The target is the cellobiose-specific IIA component of a bacterial PTS system.

Target sequence: MEEENYTVAFQLITSAGTARSSALMAIEAAREFDFVGAENNMKEASEAICEAHRIQTEMLQQEAAGKPIVLNIILVHAQDHLTMAIETTKNAEEFIHIYKMLKKVTDKLGIENIVED

Starting nanobody, numbered sequentially like the target: QVKLEESGGGSVQTGGSLRLTCAASGRTVSYRPMGWFRQAPGKEREFVSGISPFGRPTGYADSVKGRFTISRDNAKNTVDLQMNSLKPEDTAIYYCAASDGYRPIREPSDVDYWGQGTQVTVSS

Every structure and outcome here comes from computational prediction, with no laboratory measurement behind it.

Following Tyr31Phe/Asp100Tyr/Tyr102Phe, the complex shows greatly impaired predicted binding, and the mutant cannot be placed reliably on the target. In the starting design, Tyr31 in CDR1 hydrogen-bonds to target Glu39, while in CDR3 Tyr102 hydrogen-bonds to target Glu93 and Asp100 forms a salt bridge with target Lys90. Phenylalanine keeps the ring but lacks the hydroxyl, and tyrosine lacks aspartate's charge. Losing these polar links together may be too costly. The starting design remains the running best.

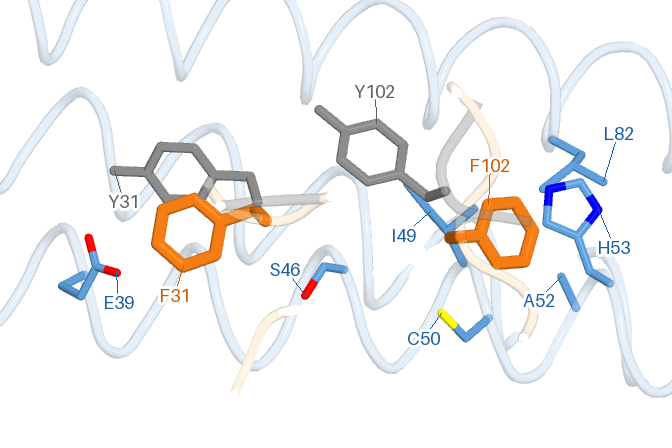
Tyr102Phe and Tyr31Phe overlaid on the starting pose near target Glu39, Ser46 and Ile49, with old side chains gray, new ones orange and target residues blue. Dashes in these pictures mark polar contacts in a single prediction; the discussion ignores those that don't recur across predictions.

Arg27Tyr/Arg32Asp/Tyr102His is worth a look, because it is predicted to impair binding severely, leaving no dependable pose. In CDR1, Arg27 only grazes target Glu94, but Arg32 forms a salt bridge with target Glu93, which an aspartate would be expected to repel. Histidine also offers a smaller, more polar ring where Tyr102 rests against target Ser46, Ile49, Ile86, Thr89 and Lys90. Either could explain the loss.

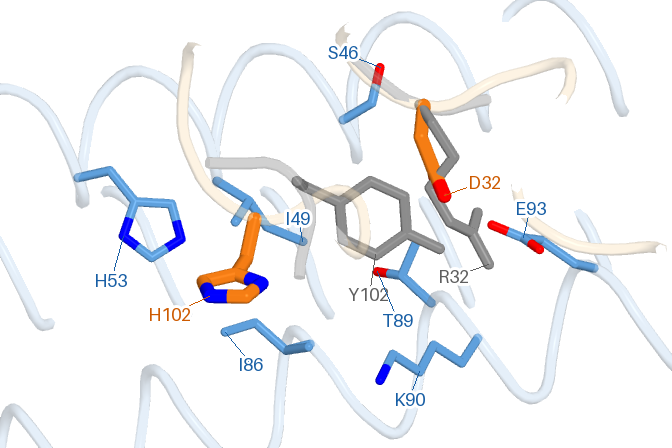
Tyr102His and Arg32Asp overlaid on the starting pose, with target Ile49, Lys90 and Glu93.

If Tyr31Asp/Asp100Ile is introduced, the predicted verdict for binding is a large impairment, with no trustworthy placement. Tyr31 lies against target Glu39, Met42 and Glu93, so aspartate would put a short, negative side chain between two acids. Isoleucine, meanwhile, cannot replace the salt bridge from Asp100 to target Lys90. Both changes plausibly spoil the match of charges.

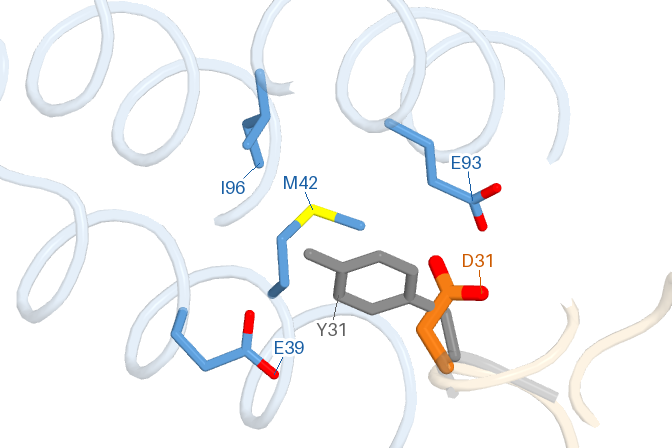
Tyr31Asp overlaid on the starting pose, with target Glu39, Met42 and Glu93.

Predicted binding after Tyr102Arg/Arg103Glu is weaker, and the nanobody adopts a different pose. Arg102 leaves the tyrosine's site to lie against target Met42 and Lys43, forming a salt bridge with target Glu39 and a hydrogen bond with target Ser46. Binder position 103, formerly against target His53, now just brushes target Glu39 and Lys100. A new salt bridge apparently does not repay the loss of the original arrangement.

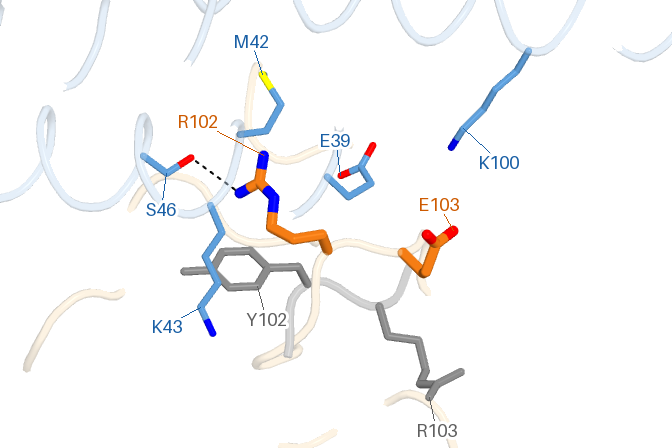
Tyr102Arg and Arg103Glu with the starting binder overlaid on the new pose, near target Glu39, Met42, Ser46 and Lys100.

Following Arg27Leu/Tyr31Glu/Arg103Pro, the complex shows sharply impaired predicted binding and no well-defined pose. Arg27 has little contact to lose. Glu31, however, would bring negative charge close to target Glu39 and Glu93, and proline would restrict the CDR3 backbone where Arg103 meets target His53. Repulsion and loop distortion are both reasonable suspects.

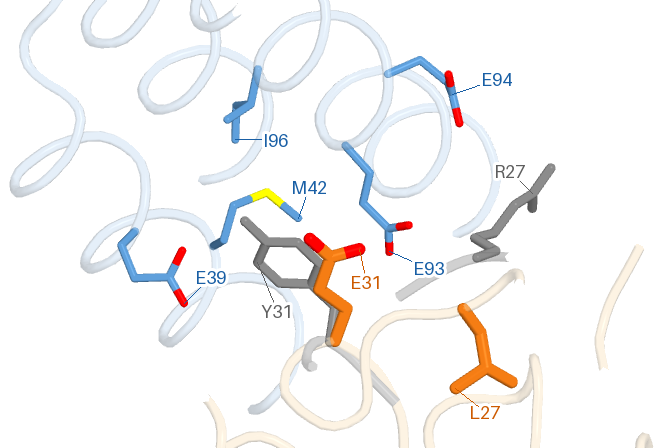
Tyr31Glu and Arg27Leu overlaid on the starting pose, with target Glu39, Glu93 and Glu94.

Arg32His/Gly101Ser/Tyr102Leu deserves attention because it greatly impairs predicted binding, and no clear pose emerges. Histidine is shorter than arginine and mostly neutral, a poor substitute in the salt bridge to target Glu93. Gly101 hydrogen-bonds through its backbone to target His53, and serine may not suit that backbone shape. Leucine also lacks the broad, flat face of Tyr102.

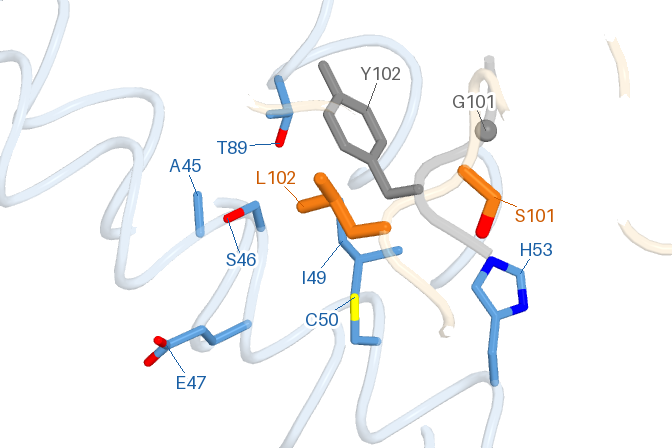
Tyr102Leu and Gly101Ser overlaid on the starting pose, with target Ser46, Ile49 and His53.

If Tyr31Leu/Tyr102Ser is introduced, the computed verdict is a large impairment, without a credible pose. Both tyrosines reach target Glu93, with Tyr31 also covering target Met42 and Tyr102 covering target Ile49 and Thr89. Leucine has no polar group on its side chain, and serine is too small to fill a tyrosine's space. The pose probably depends on at least one of these rings. The running best is still the starting design.

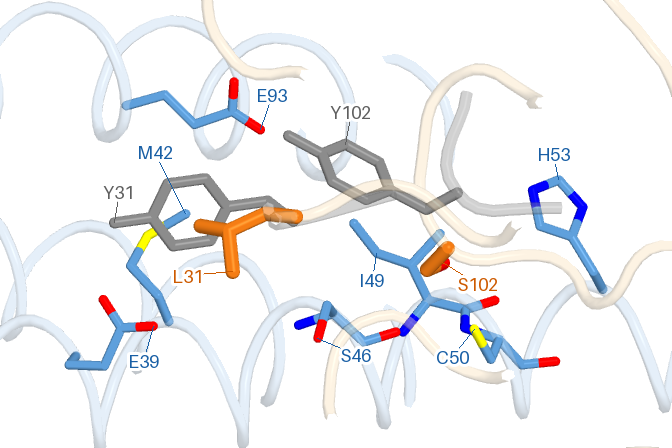
Tyr102Ser and Tyr31Leu overlaid on the starting pose, with target Met42, Ile49 and Glu93.

Predicted binding after Phe54Leu/Pro57Ile is stronger. Both positions lie in CDR2. Phe54 rests only on target Lys43, whereas Leu54 also reaches target Glu44 and Glu47 and makes a backbone hydrogen bond to the latter. Pro57 has no lasting contact, but Ile57 sits against target Cys50 and Glu51.

Unchanged binder residues join in. Ser52 meets target Cys50, and Arg56 gains a salt bridge to target Glu44 and a backbone hydrogen bond to target Glu47, although Tyr102 loses touch with target Ile86. A smaller side chain and release from proline's constraint may together let the loop settle along the helix. This mutant becomes the running best.

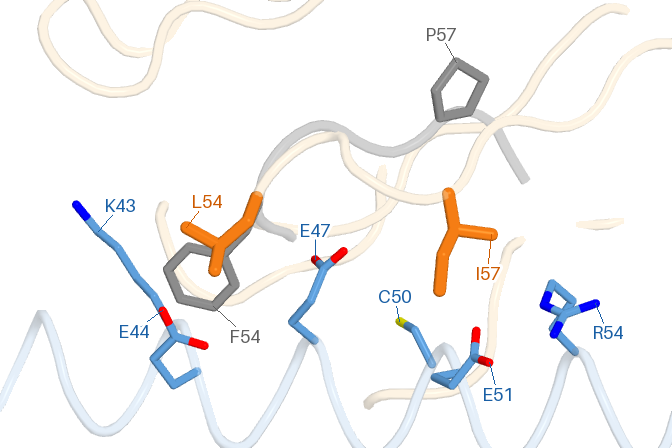
Phe54Leu and Pro57Ile with the starting binder overlaid on the new pose, near target Lys43, Glu44, Glu47, Cys50 and Glu51.

Following Ile57Pro/Arg103Gly, the complex shows much poorer predicted binding than the running best, with no reliable pose. The mutant gives up the isoleucine that lies on target Cys50 and Glu51 and the arginine that lies on target His53. Proline is present in the starting design, so its return alone is an incomplete explanation. Weakening two loops together may be what matters.

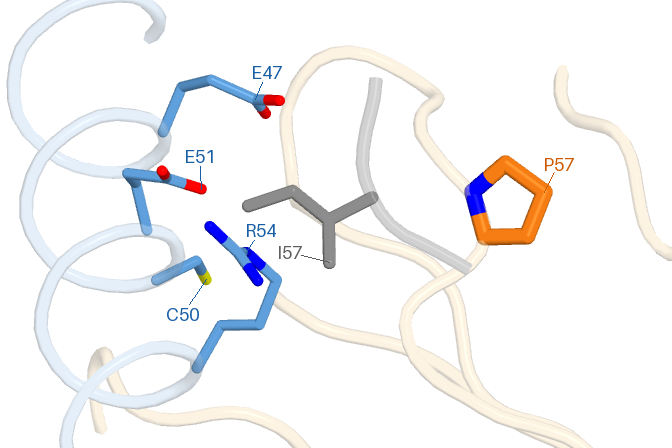
Ile57Pro overlaid on the running best's pose, with target Cys50, Glu51 and Arg54.

Pro33Val/Arg56Asn/Ile57Lys merits a look, because it is expected to impair binding heavily, leaving the placement uncertain. Pro33 in CDR1 and Ile57 both touch target Cys50, which suits nonpolar neighbours. Valine may reshape CDR1, and lysine brings a charge toward that patch. Asparagine has neither the reach nor the charge for Arg56's salt bridge with target Glu44.

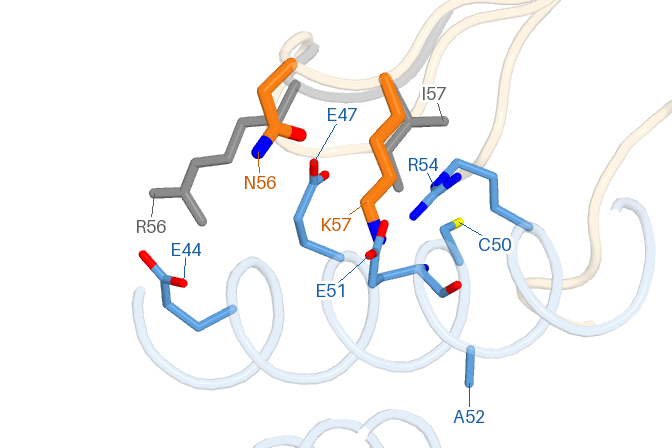
Ile57Lys and Arg56Asn overlaid on the running best's pose, with target Glu44, Glu47, Cys50 and Glu51.

If Thr28Val/Arg56Glu is introduced, the predicted verdict is severe impairment, and the nanobody finds no convincing pose. Thr28 in CDR1 only skims target Glu93, and valine is similar in size. The likelier cause is Glu56, which puts a negative charge where arginine engages target Glu44 and Glu47, though the two changes are not tested separately.

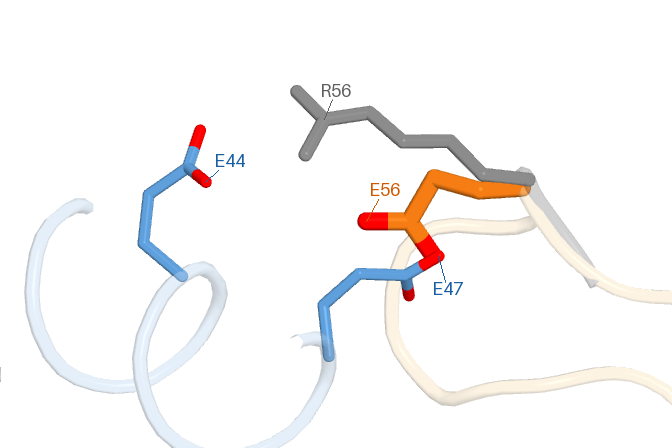
Arg56Glu overlaid on the running best's pose, with target Glu44 and Glu47.

Modelled binding after Leu54Ala/Ile57Val/Tyr102Met is far weaker, with no settled pose. Alanine and valine shorten the side chains that cover the target helix from Lys43 to Glu51. Methionine replaces a rigid ring with a flexible chain and drops the hydrogen bond to target Glu93. The changes stay hydrophobic, which suggests that size and shape matter too. The Phe54Leu/Pro57Ile mutant remains the running best.

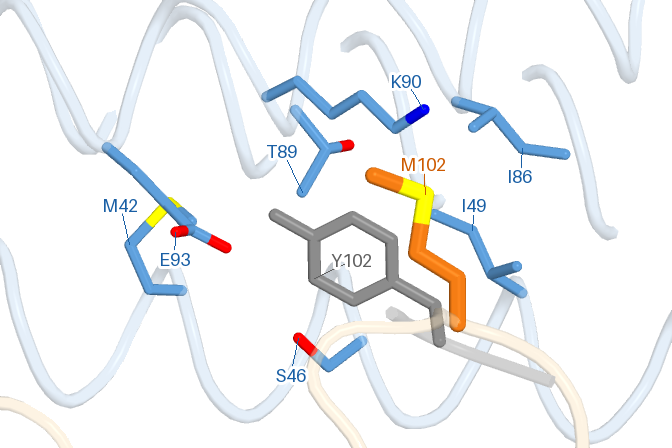
Tyr102Met overlaid on the running best's pose, with target Ser46, Ile49, Thr89 and Glu93.

Following Tyr102Phe/Arg103Gly/Pro104Glu, the complex shows improved predicted binding. Phe102 keeps the contacts with target Ser46, Ile49, Thr89 and Lys90, adds packing against target Met42 and Glu93, and makes a backbone hydrogen bond to target Ser46. Its hydrogen bond to target Glu93 is gone, but binder Tyr31 now supplies one, while ceasing to lean on target Glu39. Gly103 makes only glancing contact. Glu104 retains proline's contacts with target Cys50 and His53, reaches target Arg54, and adds a backbone hydrogen bond to His53.

Replacing an arginine and a proline may free CDR3 to fit more closely. Tyr102Phe and Arg103Gly each appear in an earlier mutant that fares badly, so context evidently matters, and no single change can take the credit. All three are carried into the new running best.

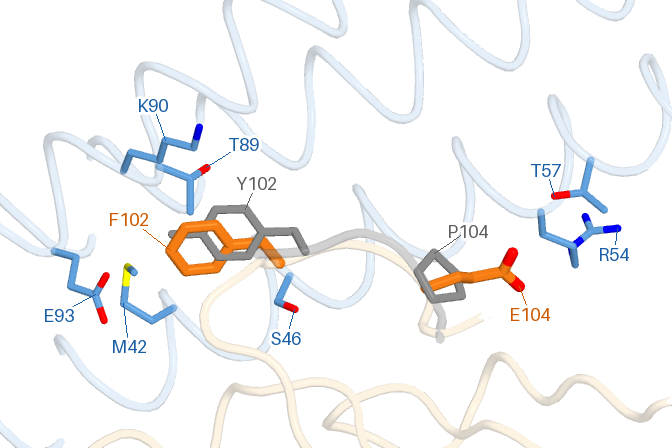
Tyr102Phe and Pro104Glu, with target Met42, Ser46, Arg54, Thr89 and Glu93.

Ser30Lys/Pro33Gly is worth examining, because it greatly impairs predicted binding. In CDR1, Lys30 exchanges serine's hydrogen bond to target Glu39 for a salt bridge, but comes close to the like charge of target Lys100. Gly33 loses proline's contact with target Cys50. Tyr31 regains its contact with target Glu39, yet three links disappear: Tyr31's hydrogen bond to target Glu93, Phe102's to target Ser46, and Ile57's contact with target Arg54. A looser CDR1 and the repulsion may be unsettling all three loops.

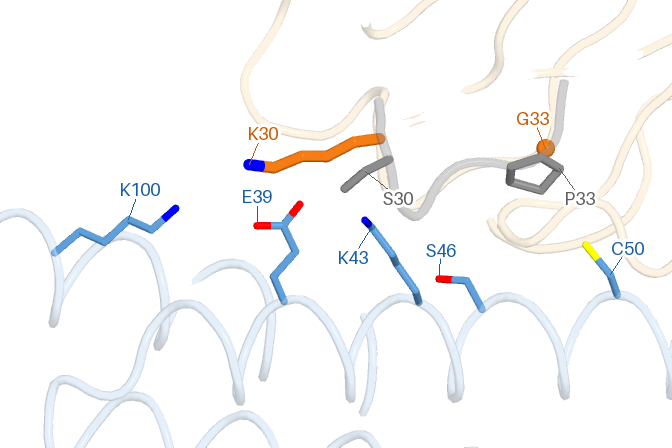
Ser30Lys and Pro33Gly, with target Glu39, Cys50 and Lys100.

If Tyr31Phe/Arg56Tyr/Phe102Val is introduced, the computed verdict is a large impairment, with no secure placement. Each loop gives something up. Phe31 lacks the hydroxyl for target Glu93, Tyr56 lacks the charge for target Glu44, and Val102 is probably too small to span target Met42, Ile49 and Thr89. Their separate shares of the loss are unknown.

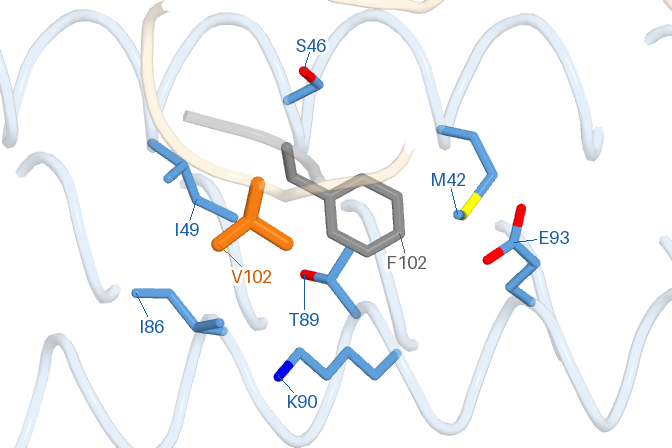
Phe102Val overlaid on the running best's pose, with target Met42, Ile49, Thr89 and Glu93.

Predicted binding after Phe102Tyr/Glu104His is far weaker, and the pose is unreliable. Histidine removes the negative charge beside target His53 and Arg54, and the restored hydroxyl might crowd target Glu93, now engaged by Tyr31. Tyrosine serves well at binder position 102 in earlier designs, however, so the contacts do not fully explain this result. The running best is unchanged.

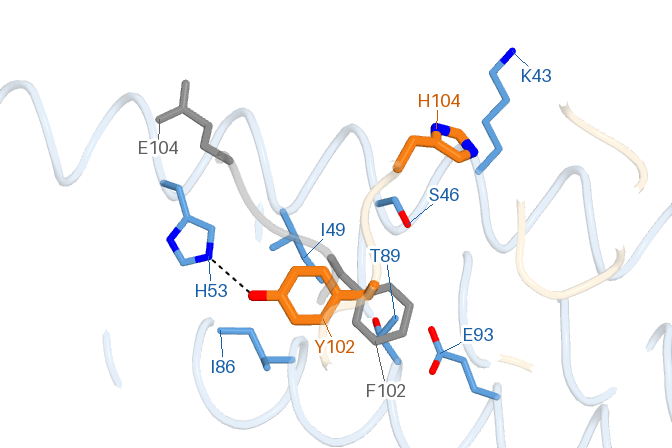
Phe102Tyr and Glu104His, with target Ser46, Ile49, His53 and Glu93.

The best design overall carries Phe54Leu/Pro57Ile/Tyr102Phe/Arg103Gly/Pro104Glu. It is predicted to bind far better than the starting design, with moderate confidence in the modelled interface.

Final sequence: QVKLEESGGGSVQTGGSLRLTCAASGRTVSYRPMGWFRQAPGKEREFVSGISPLGRITGYADSVKGRFTISRDNAKNTVDLQMNSLKPEDTAIYYCAASDGFGEIREPSDVDYWGQGTQVTVSS

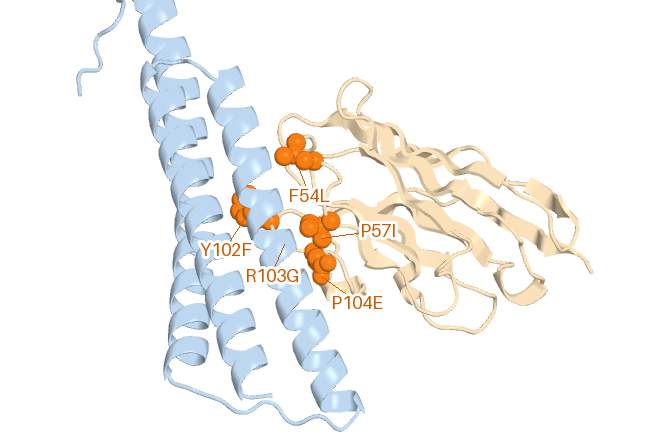
The whole final complex, with the target pale blue, the binder pale orange and side chains that differ from the start as orange spheres.

The predictions favor a binder that follows the target helix from Glu39 to Arg54 and reaches across to Thr89, Lys90 and Glu93. Because the changes come in groups, these preferences are inferences from combinations. In CDR3, they point to a large aromatic ring at 102, covering target Met42, Ser46, Ile49 and Thr89, with phenylalanine doing best alongside Gly103 and Glu104 near target His53 and Arg54. In CDR2, they favor the aliphatic Leu54 and Ile57 against the helix, with a positive Arg56 for target Glu44 and Glu47. In CDR1, they favor a small polar Ser30 for target Glu39, the hydroxyl of Tyr31 and charge of Arg32 for target Glu93, and a rigid Pro33 against target Cys50.

The predictions argue against acidic side chains at binder positions 31, 32 and 56, against losing the ring at 102, and against trimming the side chains that line the helix. They also discourage adding a salt bridge where it comes with a nearby like charge or the loss of established packing.